# Shaping a minibinder against a DUF3006 protein

The target is a DUF3006 domain-containing protein from Bacillaceae. Its binding site spans a group of strands and an adjoining helical stretch, mixing hydrophobic and charged side chains. Every structure and binding effect here is inferred by computation, not observed.

Target sequence: MRGILDRFEDQDKAVILIEDEKEEVIIPASDLPEGSKVNTYFKMEKQDGTYRIISIDESATEEEAQKTSDLMAKLRAKKGNGSKFKK

Starting binder, 89 residues: QQQQQQILEELKRFFRALRRRFIRGSVLFYDAFRYLEEELQEGFSIGGVIEFLKEFYELLLEQLGEEPPEGKEIKKEFKKFLKKIKKKQ

Structure prediction before any mutation:
């Protein structure tokens, strides 16, 4: 299953959203793999009712970042097409 | 006035609701919020925010397809946002 790092709370906690479960998992930020940041995707597993991070899903992270960059460029181009909105 | 702060709070709620339900596209929701936050600081109007969200909504439906309930849930959240913004005027 897949999770995404949503945000950091209380200076030392990470909130991870679990795909299609509508669940949040809170873990210590120190338990995150090296290189984790907001919008990092993880490969995850559930063992004994507990969610665990297996590894960073680097291909998913890169794929979603590229898709987002492309889509945001389209949205910005629509707004910039007529003007730069009142500078 | 405090209207811009209220709009920002409602935008946070809107995009967080989408991120919780749709991990695919979650990065897009994050980046769209940051863009609108910056635009509000530069004097972007409420009408401009609404226009951006309409374009965003149409693009999002294109990406997800017309799969219920995803399309219905997004539409529901968008309508909630619009209703709250119009009532706070």
């Amino acid at each position: 299953m897949r999770g995404i790092l949503d945000r950091f709370e209380d200076q030392d906690k990470a909130v991870i959203l679990i795909e299609d479960e509508k669940e949040e998992v809170i873990i210590p930020a120190s338990d995150l793999p090296e290189g984790s940041k907001v919008n990092t995707y993880f490969k995850m597993e559930k063992q004994d009712g507990t969610y665990r991070i297996i590894s960073i899903d680097e291909s998913a992270t890169e794929e979603e970042a590229q898709k987002t960059s492309d889509l945001m460029a389209k949205l910005r181009a629509k707004k910039g097409n007529g003007s730069k909105f009142k500078k | 006035q405090q209207q811009q702060q209220q709009i920002l709070e409602e935008l946070k709620r809107f995009f967080r609701a989408l991120r919780r339900r749709f991990i695919r596209g979650s990065v897009l929701f994050y980046d769209a919020f940051r863009y609108l936050e910056e635009e509000l600081q530069e004097g972007f109007s409420i009408g401009g925010v609404i226009e951006f969200l309409k374009e965003f909504y149409e693009l999002l439906l294109e990406q997800l397809g017309e799969e219920p309930p995803e399309g219905k849930e997004i539409k529901k959240e968008f309508k909630k946002f619009l209703k709250k913004i119009k009532k706070k005027q």

Initially, the binder's first helix faces target Asp6, Arg7 and Glu24. Its second runs from target Ile4, Asn39 and Tyr41 to Thr68 and Met72, and its third lies against Leu71, Leu75 and Lys78. All substitutions are in the binder.

## 1. Val27Ile

Val27 rests against target Asn39, Tyr41 and Thr68. With Val27Ile, the binder is predicted to bind about as well as before. Isoleucine also reaches target Glu64 and Ala65, but touching more residues is evidently not enough.

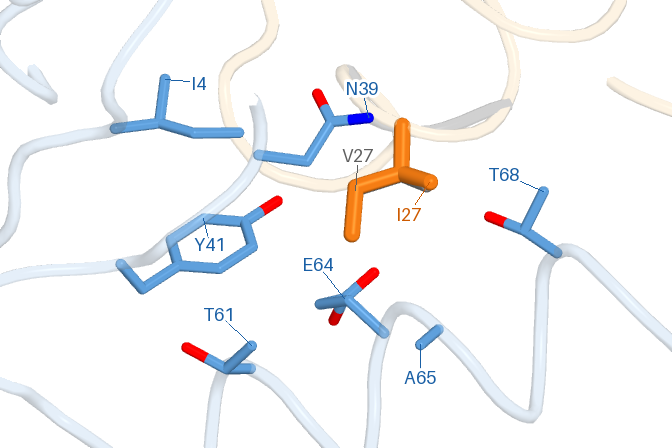
Val27Ile near Asn39, Tyr41 and Thr68, with the old side chain gray, the new one orange and target residues blue. Each close-up shows one of several predicted models, with close polar atoms joined by dashes; the text follows the consensus of the predictions, so the two can differ.

## 2. Ala32Leu/Tyr35Met/Phe52Met

Ala32 grazes target Met72, Tyr35 contacts Met72, Arg76 and Lys79, and Phe52 meets Leu75 and Lys79. Neither this mutant nor the best design so far is the better predicted binder. Leu32 remains peripheral, Met35 trades target Lys79 for Leu75, and Met52 keeps the same partners. Flexible hydrophobic chains seem adequate replacements for these rings.

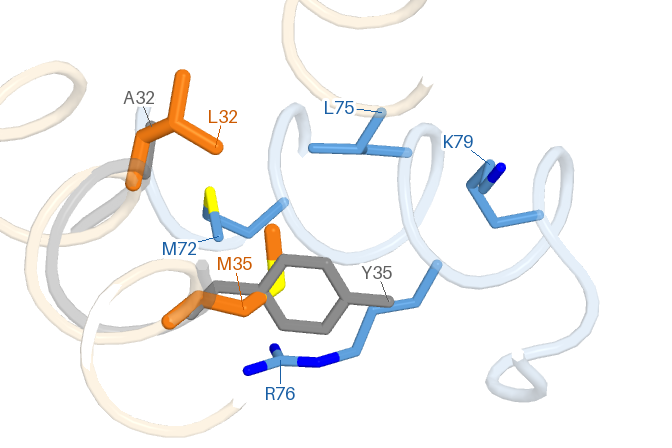
Tyr35Met and Ala32Leu near target Met72, Leu75 and Arg76.

## 3. Gly48Ser

Gly48 hydrogen-bonds through its backbone to target Lys79. Once Gly48Ser is introduced, modelled binding is neither tighter nor weaker. Serine gives up that bond and leans on target Phe85, perhaps an even exchange.

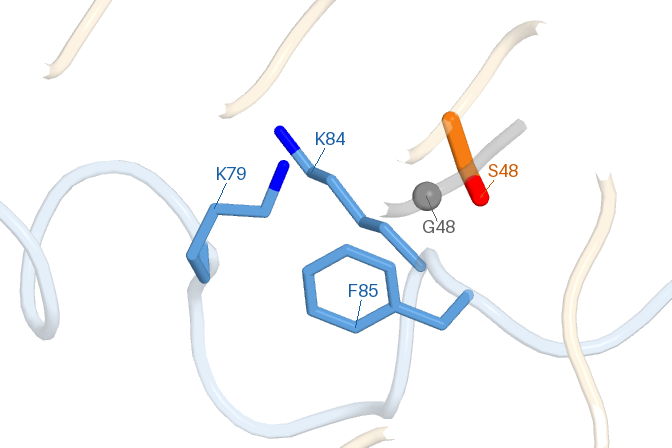
Gly48Ser with target Lys79, Lys84 and Phe85.

## 4. Ala32Trp/Tyr35Lys/Phe52Trp

These three positions face target Met72, Leu75, Arg76 and Lys79. The substitutions likely make a looser binder than the best design so far. No reliable pose emerges. Two tryptophans may crowd the interface, or the lysine may be repelled by its basic neighbours.

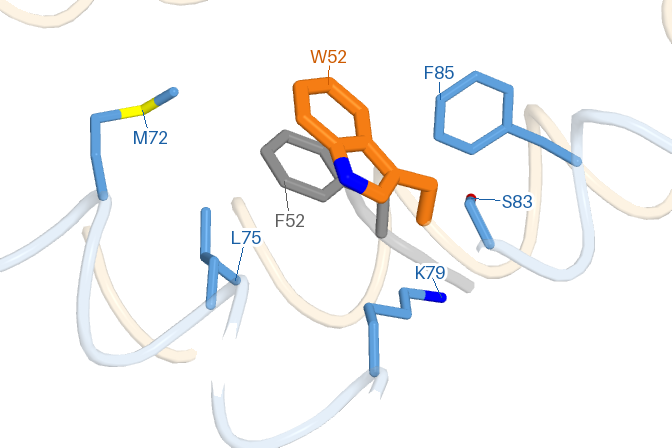
Phe52Trp near target Leu75, Lys79 and Phe85.

## 5. Ser26Leu/Tyr30Asn

Ser26 brushes target Ile4 and Tyr41, while Tyr30 covers Val38 and Asn39. Binding is expected to decrease in this mutant. Its placement on the target is uncertain, so contacts cannot tell us which substitution is responsible.

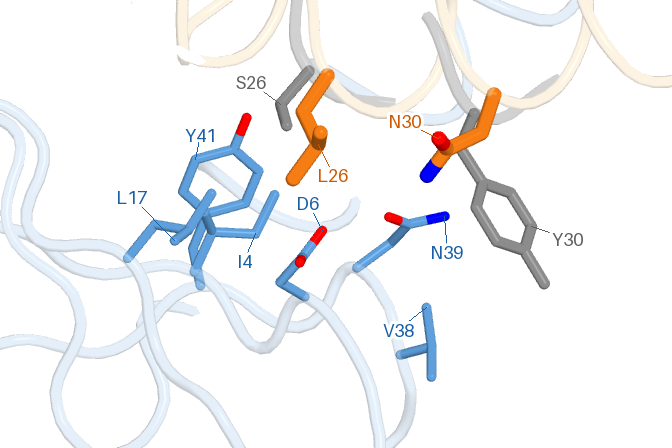
Ser26Leu and Tyr30Asn near target Ile4, Val38, Asn39 and Tyr41.

## 6. Tyr30Met/Phe44Tyr

Tyr30 lies on target Val38 and Asn39, and the loop residue Phe44 on Lys79 and Phe85. The mutant's predicted binding ends up much as before. Met30 retains only target Val38, while Tyr44 touches Phe85 and Lys86. A ring at position 30 appears dispensable.

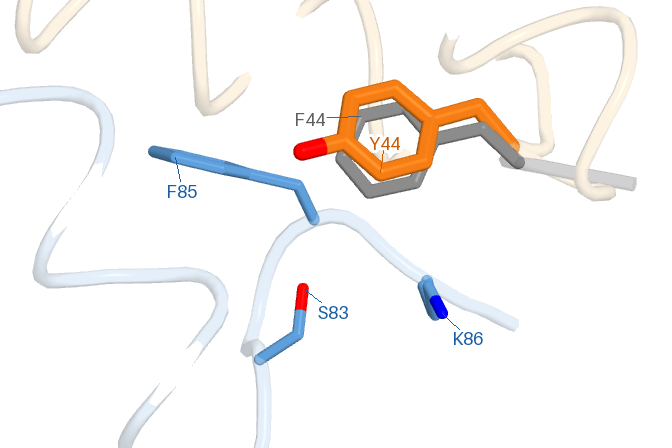
Phe44Tyr near target Phe85 and Lys86, with the old binder laid onto the new pose.

## 7. Gln63Tyr

Gln63 sits against target Leu71. Between Gln63Tyr and the best design so far, the prediction favors neither. Tyrosine adds a hydrogen bond to target Glu64 and contact with Lys67, but binder Ile23 loses some hold on the strands, possibly cancelling the gain.

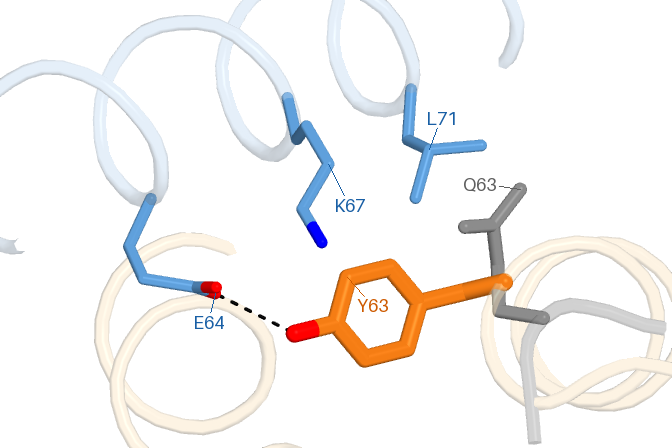
Gln63Tyr with target Glu64, Lys67 and Leu71.

## 8. Glu55Asp

Glu55 forms a salt bridge with target Lys78. With Glu55Asp in place, computed binding is essentially unchanged. The shorter acid still touches the lysine but no longer makes the bridge, suggesting that this charge pair contributes little.

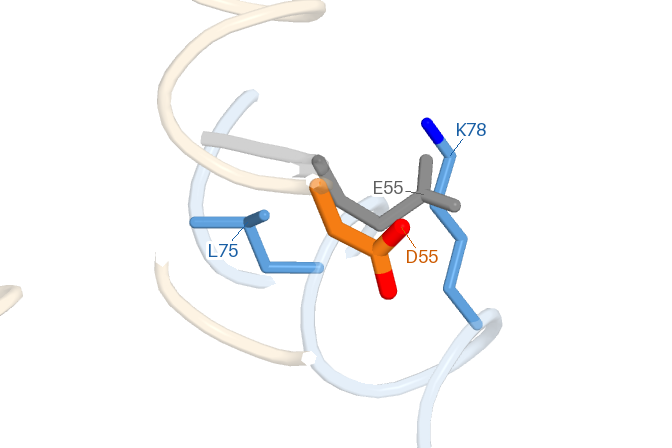
Glu55Asp beside target Leu75 and Lys78.

## 9. Ser26Pro

Ser26 makes only glancing contact with target Ile4 and Tyr41. Ser26Pro likely leaves the binder neither tighter nor looser. Proline settles on target Ile4 as binder Ile23 leaves it. Its position near the start of the helix may explain why it is tolerated.

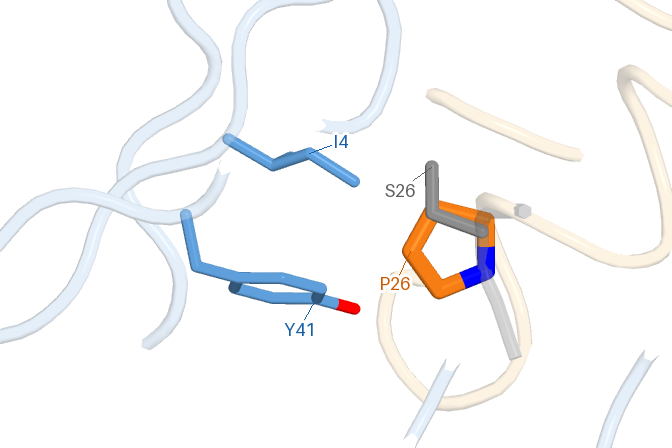
Ser26Pro beside target Ile4 and Tyr41.

## 10. Arg16Ala/Arg21Leu/Tyr30Arg

Arg16 and Arg21 lie near like charges, target Arg7 and Lys22, and Tyr30 contacts Val38 and Asn39. Binding is expected to fall relative to the best design so far. The model finds no dependable pose. Any relief from repulsion may be outweighed by another effect, such as placing arginine near target Arg7 from position 30, but the cause is unresolved.

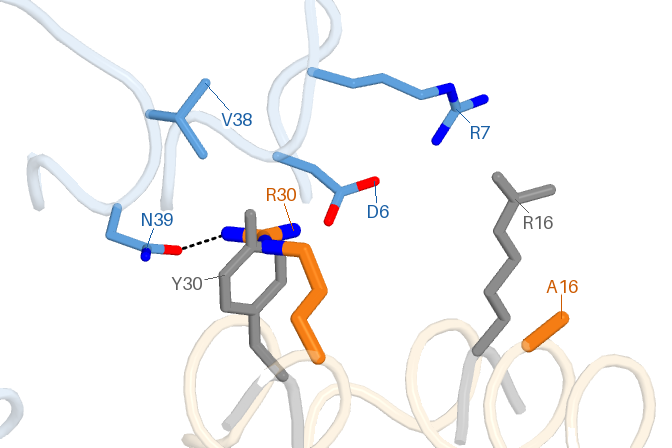
Tyr30Arg and Arg16Ala near target Asp6, Arg7, Val38 and Asn39.

## 11. Phe44Asp/Gln63Met

Phe44 touches target Lys79 and Phe85, and Gln63 touches Leu71. The mutant ends up with about the same predicted binding. Asp44 replaces aromatic packing with a salt bridge to target Lys79, plausibly a fair trade, while Met63 hardly reaches Leu71.

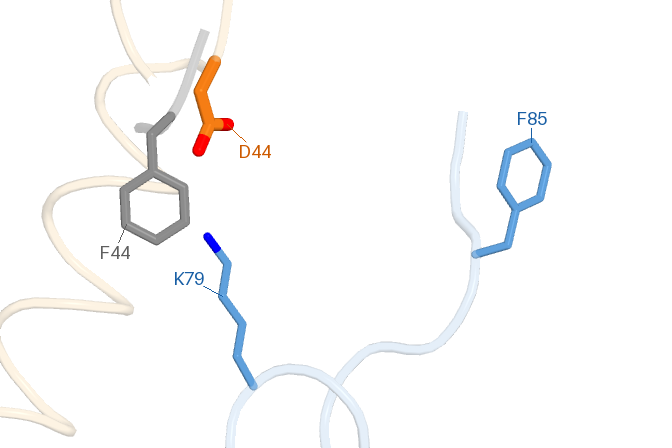
Phe44Asp with target Lys79 and Phe85.

## 12. Phe56Leu

Phe56, in the third helix, presses on target Leu75. Of the mutant and the best design so far, the mutant is the better predicted binder, and Phe56Leu is carried forward. Leucine keeps the same partner, so contacts alone do not explain the gain. A smaller hydrophobic side chain may let the helices fit together more comfortably.

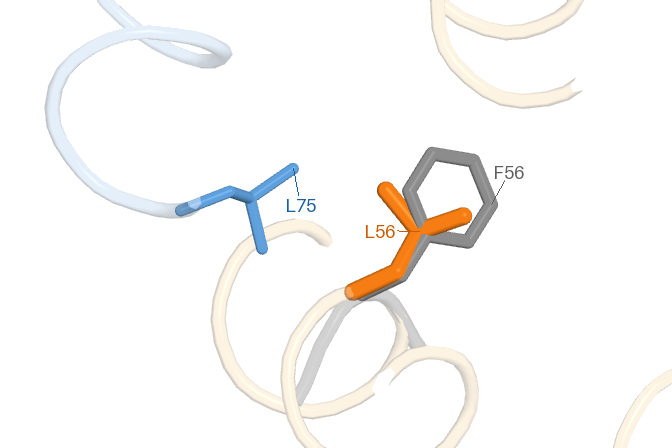
Phe56Leu against target Leu75.

## 13. Gly25Gln

Gly25, in the second helix, has no consistent contact with the target. Once Gly25Gln is introduced, modelled binding tightens, and the substitution is kept. Glutamine makes no lasting contact either. It favors helices more than glycine does, so it may steady the segment carrying binder Ile23, Val27 and Leu28.

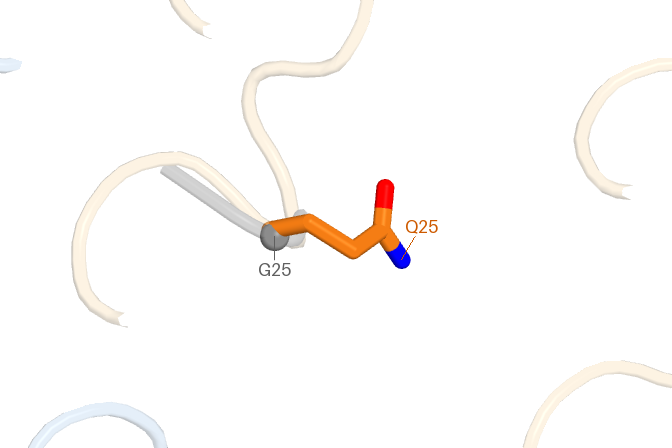
Gly25Gln, with no target residue close enough to be drawn.

## 14. Leu59Tyr

Leu59 now nestles among target Leu71, Lys74 and Leu75. Leu59Tyr likely loosens binding relative to the best design so far. Tyrosine retains only target Leu71, and binder Leu56 loses Leu75 as well. The ring seems a poor shape for this hydrophobic patch.

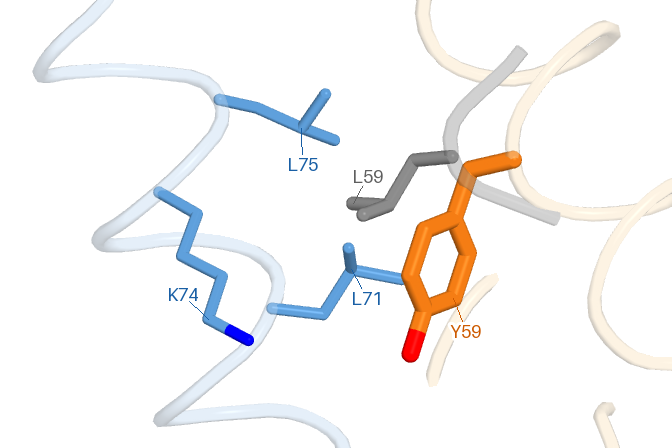
Leu59Tyr with target Leu71, Lys74 and Leu75.

## 15. Leu28Phe/Tyr30Ser/Glu55Asn

Leu28 contacts target Thr68, Leu71 and Met72, Tyr30 covers Val38 and Asn39, and Glu55 pairs with Lys78. Binding is expected to increase, and all three substitutions go forward. The pose shifts: Phe28 extends to target Leu75 while keeping its backbone hydrogen bond to Thr68, Ser30 hydrogen-bonds to Asn39, and Asn55 rests on Lys78 without a salt bridge. Fuller hydrophobic packing could help, but the credit cannot be divided.

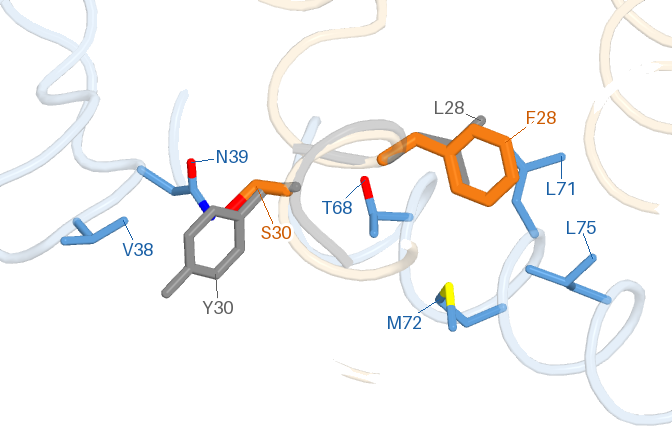
Leu28Phe and Tyr30Ser with target Asn39, Thr68, Leu71, Met72 and Leu75.

## 16. Leu59Ile/Phe81Ile

Leu59 touches target Leu71, Lys74, Leu75 and Lys78, whereas Phe81, in the fourth helix, has no regular target partner. This mutant ends up binding worse in the prediction. Ile59 keeps those partners and Ile81 gains none, though binder Phe28 loses target Leu75. Isoleucine's branching may disturb the fit, or losing Phe81 may unsettle the binder's fold.

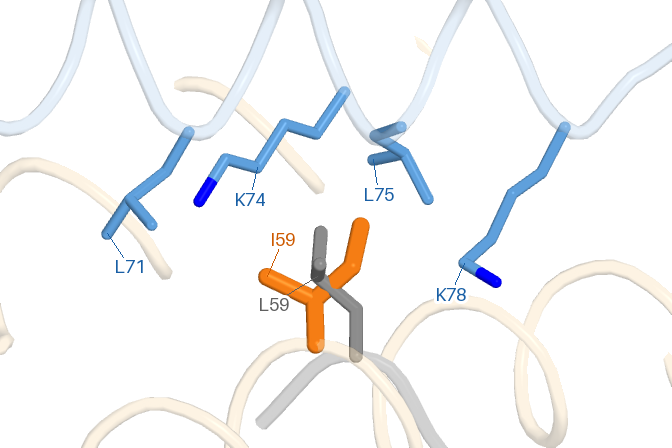
Leu59Ile with target Leu71, Lys74, Leu75 and Lys78.

## 17. Val27Met/Ser45Thr

Val27 contacts target Asn39, Tyr41 and Thr68, while the loop residue Ser45 has no persistent partner. The mutant is predicted to bind better than the best design so far, and replaces it. Met27 adds target Glu64 and Ala65, Thr45 makes a backbone-to-backbone hydrogen bond with Phe85, and binder Ile23 regains packing on the strands. Isoleucine at 27 reached the same residues without benefit, so methionine's shape, the loop's new bond or both may matter.

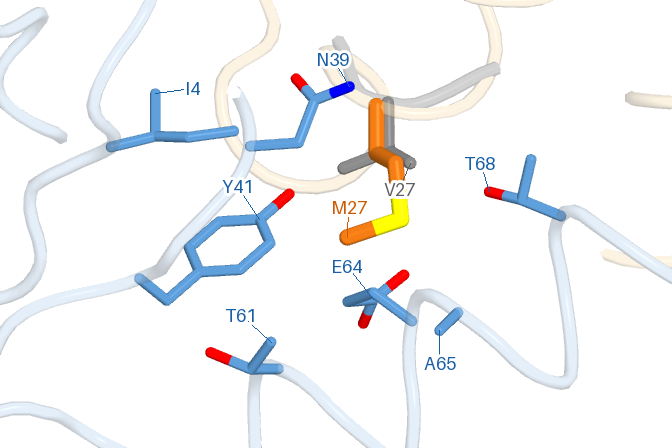
Val27Met among target Asn39, Tyr41, Glu64, Ala65 and Thr68.

## 18. Leu18Asn/Asp31Glu

Leu18, in the first helix, makes no sustained target contact, and Asp31 lies against target Thr68 and Met72. With these substitutions, the binder is predicted to become far weaker. Glu31 keeps the same partners, but backbone hydrogen bonds from binder Arg24 to target Tyr41 and from Phe28 to Thr68 disappear. Asn18 may destabilize the binder, or the longer acid may displace the second helix.

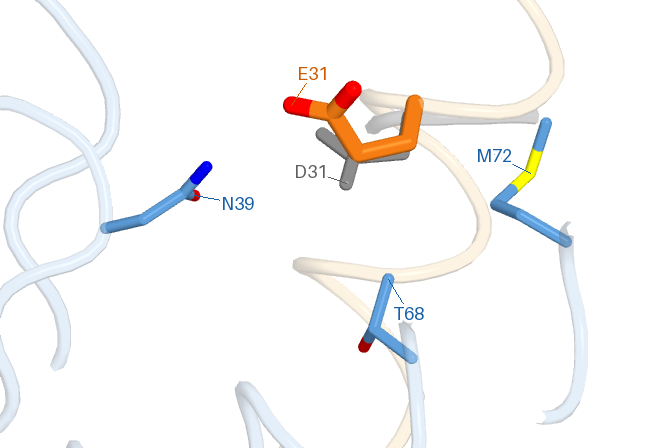
Asp31Glu near target Asn39, Thr68 and Met72.

## The best design and what the target wants

The best design is mutant 17, carrying Gly25Gln/Val27Met/Leu28Phe/Tyr30Ser/Ser45Thr/Glu55Asn/Phe56Leu. It is predicted to bind far better than the start, with a confidently modelled interface.

Final sequence: QQQQQQILEELKRFFRALRRRFIRQSMFFSDAFRYLEEELQEGFTIGGVIEFLKNLYELLLEQLGEEPPEGKEIKKEFKKFLKKIKKKQ

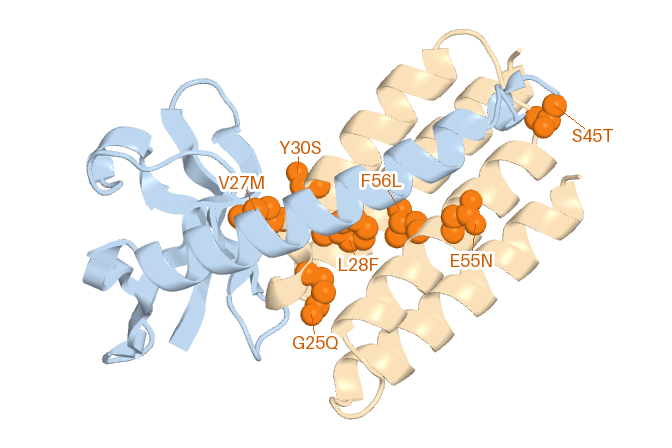
The final complex, with the target pale blue, the binder pale orange and side chains that differ from the start as orange spheres.

The predictions favor a largely hydrophobic face spanning the target's strands and helix. Binder Ile23 covers target Ile4, Leu17 and Ile18, Met27 bridges Tyr41 and Thr68, and Phe28 lies on Leu71 and Met72. Around target Leu75 they favor leucines at 56 and 59, alongside Phe52. Binder Leu36, Leu40, Phe44 and Phe52 gather around target Phe85, whose backbone pairs with Thr45. Just off the interface, helix-friendly glutamine is preferred to glycine at 25.

Polar contacts frame this face: binder Arg19, Arg20, Glu39 and Glu51 pair with target Asp6, Glu24, Lys79 and Lys84, respectively, and backbone hydrogen bonds hold Tyr41 and Thr68. Positions 44, 55 and 63 accept varied side chains, and neither adding a salt bridge at 44 nor removing one at 55 changes the outlook.

The predictions argue against tyrosine at 59 and, most strongly, Leu18Asn/Asp31Glu. They also disfavor Ala32Trp/Tyr35Lys/Phe52Trp, Ser26Leu/Tyr30Asn, Arg16Ala/Arg21Leu/Tyr30Arg and Leu59Ile/Phe81Ile, although only as combinations. Overall, they favor well-fitted side chains on stable helices over simply touching more of the target.